Researcher: The surface this nanobody covers spans helices, strands and loops of a bacterial antibiotic biosynthesis monooxygenase.

The target sequence is: MYGLIGKMRATRGQRDAMMDVLLASTGAMPGCLSYIIATDPADADAIWVTEVWTDQASHKASLQLPEVQAAIAKARPIIAGFEFQVETHPVGGFGLPAPEKGS

The starting binder is: QVQLVETGGGLVQPGGSLRLSCTASGFTINTISLNWVRQAPGKGLEWLSSIFPWFNYITYADSVKGRFTISRDNAKNTLYLQMNSLQPDDTAVYFCAREVRSYDGDTRYYWGQGTQVTVSS

Here is the predicted structure of the unmutated complex.
Amino acid sequence: MYGLIGKMRATRGQRDAMMDVLLASTGAMPGCLSYIIATDPADADAIWVTEVWTDQASHKASLQLPEVQAAIAKARPIIAGFEFQVETHPVGGFGLPAPEKGS
Amino acid sequence: QVQLVETGGGLVQPGGSLRLSCTASGFTINTISLNWVRQAPGKGLEWLSSIFPWFNYITYADSVKGRFTISRDNAKNTLYLQMNSLQPDDTAVYFCAREVRSYDGDTRYYWGQGTQVTVSS
């Protein structure tokens, strides 16, 4: 499994708009196992996004989806920056598929 | 402190290829939008390509789509532009530019010093 954890900041007053854009694009994405959008309780301008995918290729393929491209185009002008981006290799957890043998 | 340095320009024949490099210092290239732009002699700036760090989202101008490829190497903190099938009208100074969006929503671009590309027989 391929995981991403990120924190991004909205421009002044635009966090709810950014969250709405991201939530509208969380429909069926092939290979997406979890996609969680959260506010930061200590930072009114910040959103956290936590993603789990079957593999990195599925994540890369999602960027070609028209709804994902439209969401990025709407979000880009209201994103002030990215404070945190990490890649993970999820091994499982509640709500995720069981680990495969030999992975 | 913050610096962008473009390299890799030169003279090439029509149909040829070049790879431009843009080395960044003072910031990490995977946390900010980066762009390639060019300025041909006597003309204004022409935007060519962007790479946006979120989702690694890449866009191209129609004039270069299919011929130019933007990429980055985060370990070297370097942005690249692979240019193929070059034509004389691709002759220009090429810049990489960082896109900075302020908290108030204003967008500003900051450039390197540029690298000259000349396509001529």

Modeller: All structures and binding effects here are computed, and would need experiments to confirm them. Numbering runs sequentially along each chain, without an antibody scheme. Each mutant is built on, and compared with, the best design so far, called the reference.

Researcher: With leucine in place of both Phe52 and Pro53, is the binder better, worse or the same?

Modeller: Worse, by prediction. In the binder's CDR2 loop, Phe52 rests against target Ile72, Arg76, Ile79 and Phe82, and Pro53 also meets Phe82. Leucines may fit this largely hydrophobic patch less well, but the mutant has no reliable pose to show it.

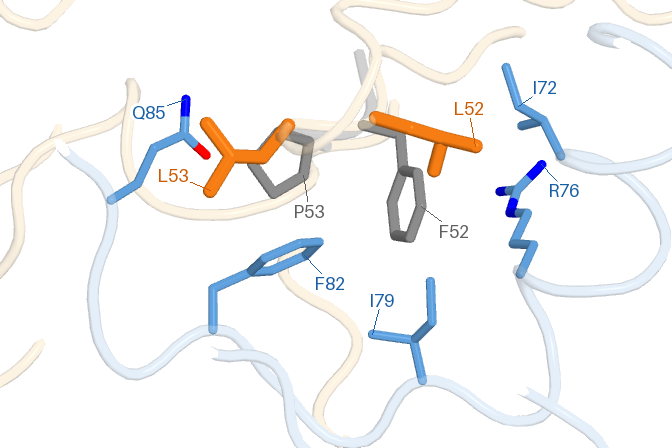
Leucine in place of Phe52 and Pro53, with old side chains gray, new ones orange, and target residues, including Ile72 and Phe82, blue. Each close-up shows one of several predicted models, with close polar atoms joined by dashes; the text counts only contacts that most of the models share.

Researcher: Does the mutant with leucine in place of Pro53 and alanine in place of Trp54 hold on more tightly?

Modeller: Seemingly not; its predicted grip loosens. Binder Trp54 lies against target Met8, Leu22 and Phe82, which alanine is probably too small to span. The new contacts are uncertain, and neither edit is tested alone.

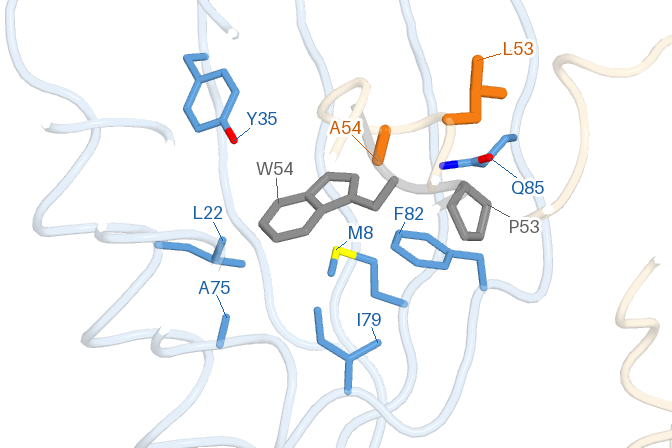
Alanine in place of Trp54 and leucine in place of Pro53, near target Met8, Leu22 and Phe82.

Researcher: How do tryptophan in place of Glu99 and leucine in place of Ser102 affect recognition?

Modeller: Predicted recognition suffers. In CDR3, Glu99 forms a salt bridge with target Arg76, while Ser102 only grazes target Thr11 and Ala80. Losing the charge pair is a plausible cause, though the mutant cannot be placed with confidence.

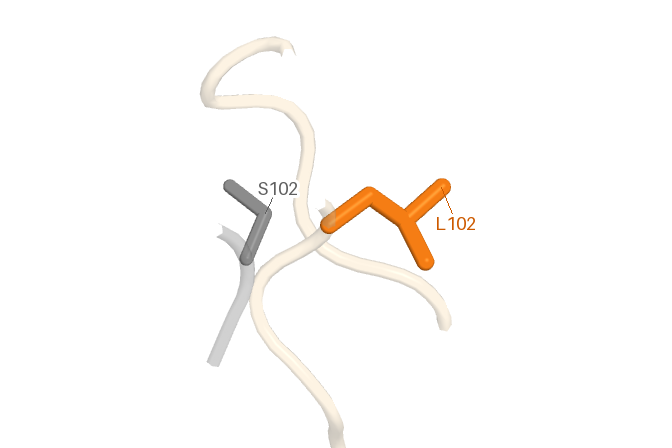
Leucine in place of Ser102, laid onto the reference pose, with no target residue close enough to draw.

Researcher: Is binding worse or better with tyrosine in place of Phe55 and phenylalanine in place of Ser102?

Modeller: Neither; predicted binding is about the same, so the reference stays. Binder Phe55 makes only glancing contacts, whereas tyrosine settles against target Leu4, Glu51, His59 and Leu63 and hydrogen-bonds to Glu51. Binder Phe102 hardly reaches the target, and Asp104 loses its salt bridge to target Arg12, perhaps offsetting the gain.

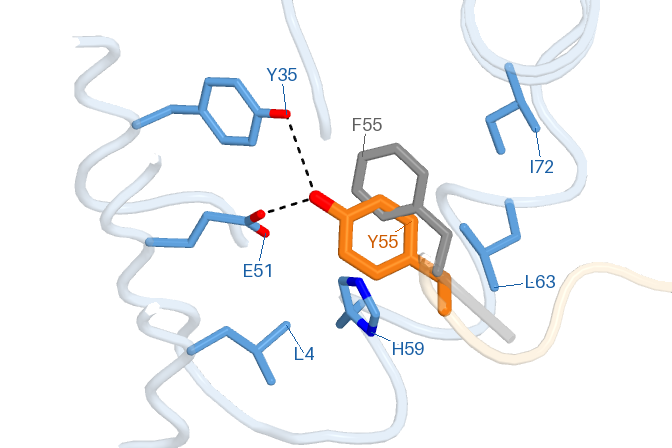
Tyrosine in place of Phe55, near target Leu4, Glu51, His59 and Leu63.

Researcher: True or false: tryptophan in place of Pro53 with valine in place of Phe55 makes a weaker binder.

Modeller: True, it is predicted to be weaker. A bulky ring may not fit where the compact proline meets target Phe82. With no dependable pose, that is conjecture, and the valine could also contribute.

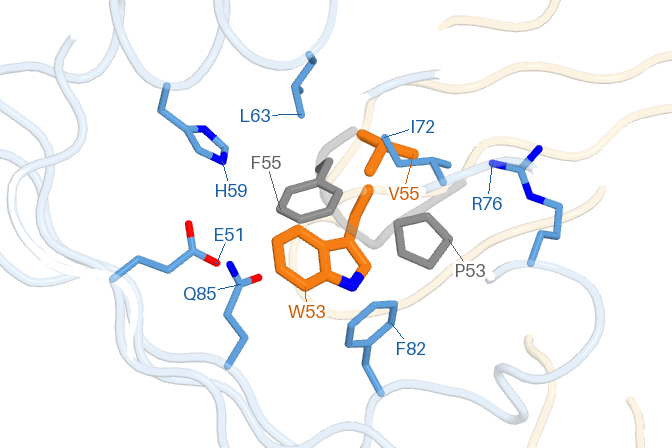
Valine in place of Phe55 and tryptophan in place of Pro53, near target His59, Leu63 and Phe82.

Researcher: Is the mutant with tryptophan in place of Phe55 and lysine in place of Tyr103 better, worse or the same?

Modeller: About the same, as modelled. The tryptophan gains packing against target Leu22, His59, Leu63 and Ile72 and a hydrogen bond to Glu51. The lysine keeps Tyr103's backbone bond to target Arg12, but loses its packing and its hydrogen bond to target Asp45, and brings positive charge near that arginine. The effects may cancel.

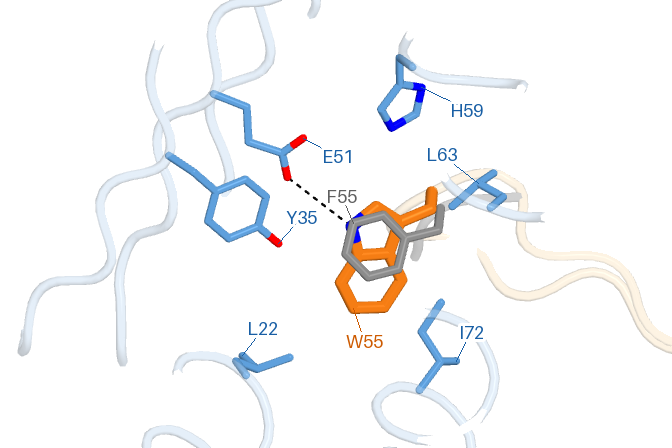
Tryptophan in place of Phe55, near target Leu22, Glu51, His59 and Leu63.

Researcher: Do isoleucine in place of Asn56 and tryptophan in place of Arg101 tighten the hold?

Modeller: Seemingly not; the computed grip loosens. Binder Asn56 just brushes target Leu63, but Arg101 hydrogen-bonds to the target backbone at Arg76, Pro77 and Ile79. Tryptophan probably cannot reproduce those bonds, although the mutant's placement is unresolved.

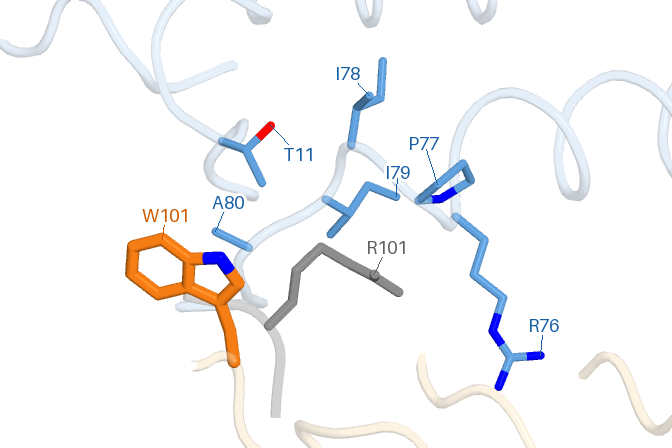
Tryptophan in place of Arg101, laid onto the reference pose beside target Arg76, Pro77 and Ile79.

Researcher: What happens to recognition with tryptophan in place of Ser33 and asparagine in place of Arg101?

Modeller: Predicted recognition improves, and this mutant becomes the reference. In CDR1, Ser33 scarcely reaches target Arg76, while tryptophan lies against both it and Ile72. Asparagine keeps the bonds to the target backbone at Arg76 and Ile79 while removing a positive charge beside Arg76. Either edit could help. Binder Asn35 and Ser50 also gain hydrogen bonds to that arginine, though Phe52 loses its packing there.

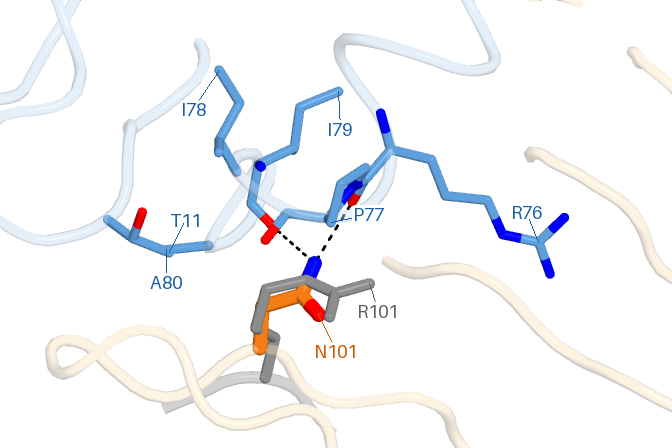
Asparagine in place of Arg101, near target Arg76, Pro77 and Ile79.

Researcher: Is binding worse or better with serine in place of Ile29 and leucine in place of Pro53?

Modeller: Better, by prediction, and both edits carry forward. Binder Ile29 has no lasting contact, but Ser29 makes a backbone-to-backbone hydrogen bond with target Phe82. Binder Ile32 now meets target Ile79, Gly81 and Phe82, while binder Asn30 loses its bond to target Gln85, suggesting that CDR1 resettles. Pro53 only skims the target here, and Leu53 makes no steady contact. That leucine also appears in earlier losing mutants, so a poor pair need not condemn both edits.

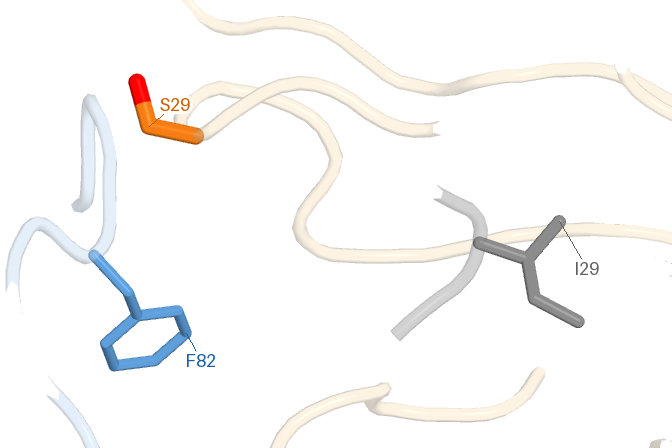
Serine in place of Ile29 beside target Phe82, with the old binder laid onto the new pose.

Researcher: True or false: serine in place of Phe55 with glutamate in place of Tyr103 weakens binding.

Modeller: False, predicted binding strengthens, making this the reference. Glutamate trades tyrosine's packing and bond to target Asp45 for a salt bridge with target Arg12, keeping the backbone bond. Serine gives up packing against target His59 and Leu63, but binder Ile32, Phe52 and Leu53 gain contacts with target Ala80, Ile72 and Phe82, respectively. Charge pairing and a closer fit may outweigh the loss of the bonds from binder Asn35 and Ser50.

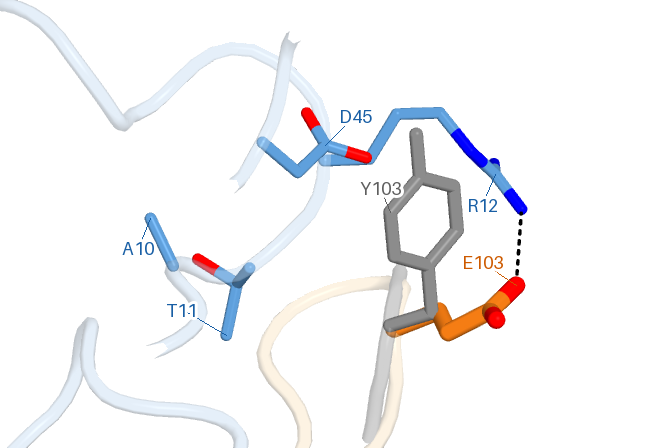
Glutamate in place of Tyr103, near target Thr11, Arg12 and Asp45.

Researcher: With valine in place of Tyr57 and phenylalanine in place of Asp104, is the binder better, worse or the same?

Modeller: Worse, as computed. Valine retains tyrosine's contacts with target Leu63 and Ile72 but misses Gln69. Phenylalanine rests against target Arg12, yet cannot supply aspartate's salt bridge. Either loss could matter.

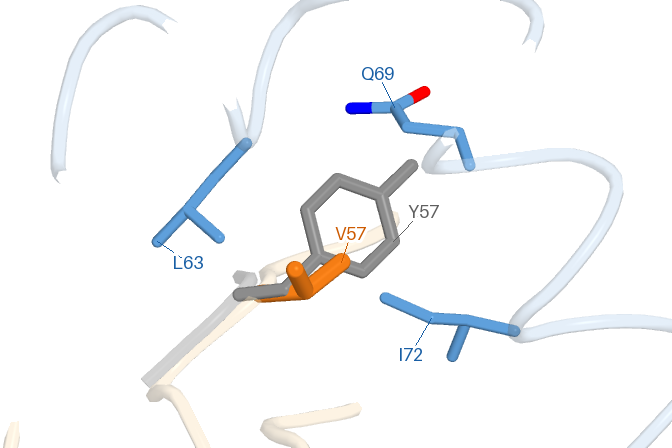
Valine in place of Tyr57, near target Leu63, Gln69 and Ile72.

Researcher: Does the mutant with arginine in place of Asn56 and tryptophan in place of Tyr57 hold on more tightly?

Modeller: Seemingly not; its predicted grip loosens greatly. Arginine, like the asparagine, makes only marginal contact. Tryptophan keeps target Ile72 but leaves Leu63 and Gln69 for Leu22 and Ile79. The larger ring may suit this site poorly, though the added charge could also hurt.

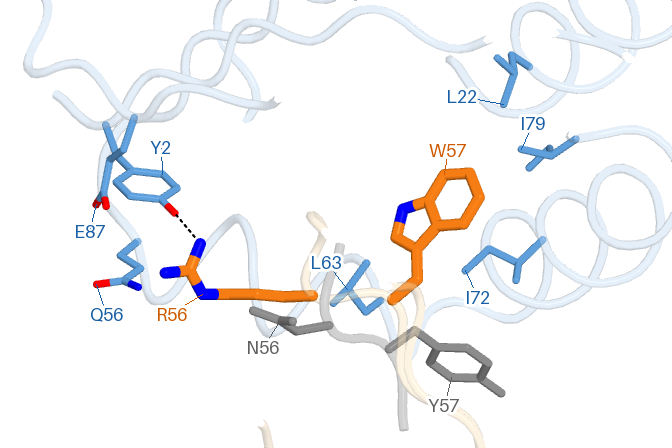
Tryptophan in place of Tyr57 and arginine in place of Asn56, near target Leu22, Leu63, Ile72 and Ile79.

Researcher: How does recognition respond to isoleucine in place of Tyr57 and tyrosine in place of Asn101?

Modeller: It suffers badly in the prediction. The edits remove both the ring lying against target Leu63, Gln69 and Ile72 and the small amide bonded to the target backbone. No trustworthy pose shows what the replacements do.

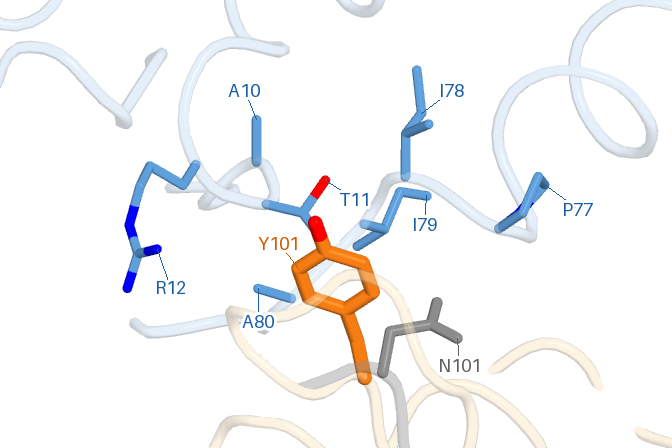
Tyrosine in place of Asn101, laid onto the reference pose near target Thr11, Pro77 and Ile79.

Researcher: Is binding worse or better with phenylalanine in place of Ser55 and aspartate in place of Glu103?

Modeller: Worse, as modelled. The shorter aspartate keeps the backbone bond to target Arg12, but its salt bridge goes to target Arg9 instead. Phenylalanine regains target His59 and Leu63, while binder Phe52 loses target Ile72 and binder Leu53 loses target Phe82. The ring may gain its contacts at its neighbours' expense.

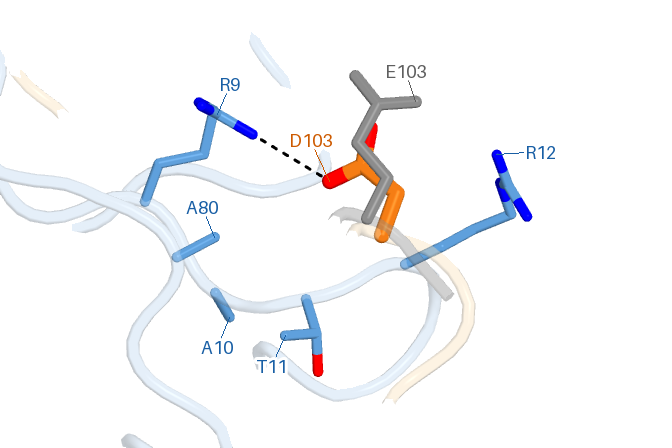
Aspartate in place of Glu103, near target Arg9 and Arg12.

Researcher: True or false: alanine in place of Trp54 with phenylalanine in place of Ser55 weakens the binder.

Modeller: True, it is predicted to be far weaker. In the reference, Trp54 spreads across target strand residues Gly6, Lys7, Met8, Val49, Phe82 and Gln85; alanine reaches only Phe82. Binder Phe55 behaves as in the previous mutant, so the steeper drop suggests that the missing tryptophan matters.

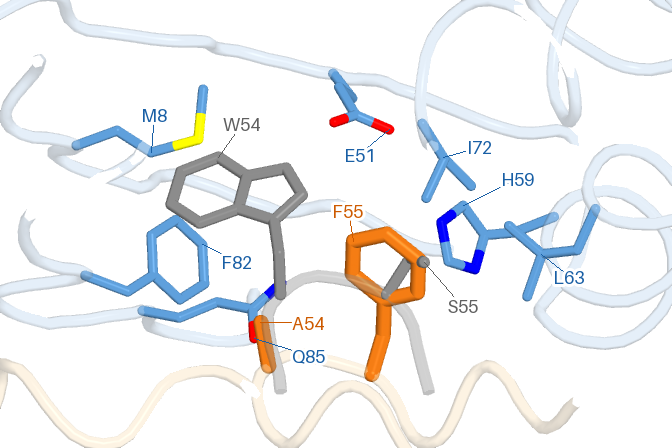
Alanine in place of Trp54 and phenylalanine in place of Ser55, near target Met8, His59, Leu63 and Phe82.

Researcher: Is the mutant with leucine in place of Ile32 and alanine in place of Trp54 better, worse or the same?

Modeller: Far worse, by prediction. Leucine keeps target Ile79, Gly81 and Phe82, losing Ala80. Alanine preserves a backbone bond to target Gln85 but again sheds most of tryptophan's packing, which seems the likelier cause.

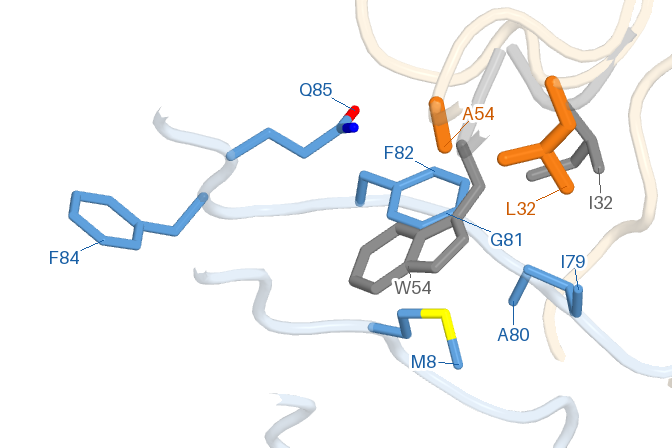
Alanine in place of Trp54 and leucine in place of Ile32, near target Met8, Ala80, Phe82 and Gln85.

Researcher: Do phenylalanine in place of Ser29 and tryptophan in place of Tyr57 give a tighter hold?

Modeller: Seemingly not; the modelled grip loosens sharply. Binder position 29 loses its backbone bond to target Phe82, and binder Ile32 slips off target Ala80. Tryptophan keeps tyrosine's partners this time, so its contacts do not explain the drop. A disturbed CDR1 might, but the edits cannot be separated.

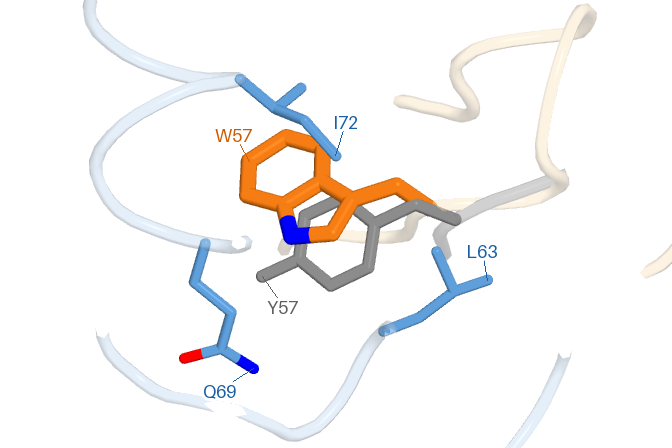
Tryptophan in place of Tyr57, near target Leu63, Gln69 and Ile72.

Researcher: Which design ranks best overall?

Modeller: The one carrying Ser29, Trp33, Leu53, Ser55, Asn101 and Glu103. It is predicted to bind far better than the start, with a confidently modelled interface.

Its sequence is: QVQLVETGGGLVQPGGSLRLSCTASGFTSNTIWLNWVRQAPGKGLEWLSSIFLWSNYITYADSVKGRFTISRDNAKNTLYLQMNSLQPDDTAVYFCAREVNSEDGDTRYYWGQGTQVTVSS

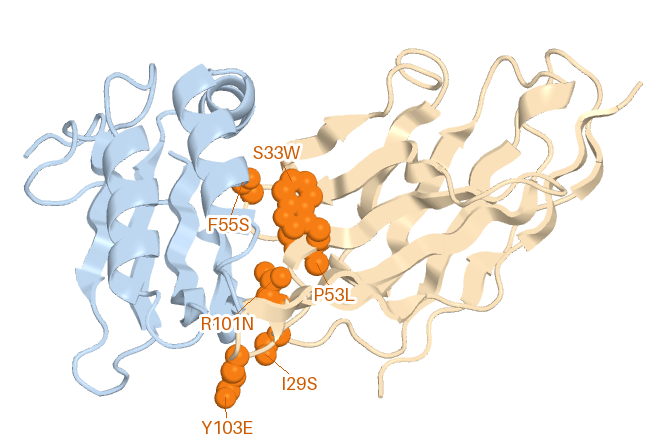
The final complex, with the target pale blue, the binder pale orange and side chains that differ from the start as orange spheres.

Researcher: What does this target want from a binder?

Modeller: The predictions favor a hydrophobic centre with well-matched polar contacts around it, although paired edits leave each residue's share an inference. Binder Trp54 supplies a large ring across the target's strands, with Ile32, Phe52 and Leu53 gathered around target Phe82. The binder's aromatic Trp33 and Tyr57 cover the helical surface around target Ile72.

They also favor acids facing the target's arginines: binder Glu99 for Arg76, and binder Glu103 and Asp104 for Arg12. Small polar residues suit binder positions 101 and 29, which bond to the target backbone, and position 55, where extra packing brings no evident advantage.

They disfavor mutants that shrink Trp54, replace Tyr57, remove the acids at 99 or 104, or put bulky rings at 29 or 101. Nor are extra hydrogen bonds enough: those from binder Asn35 and Ser50 to target Arg76 return in several mutants predicted to bind far worse.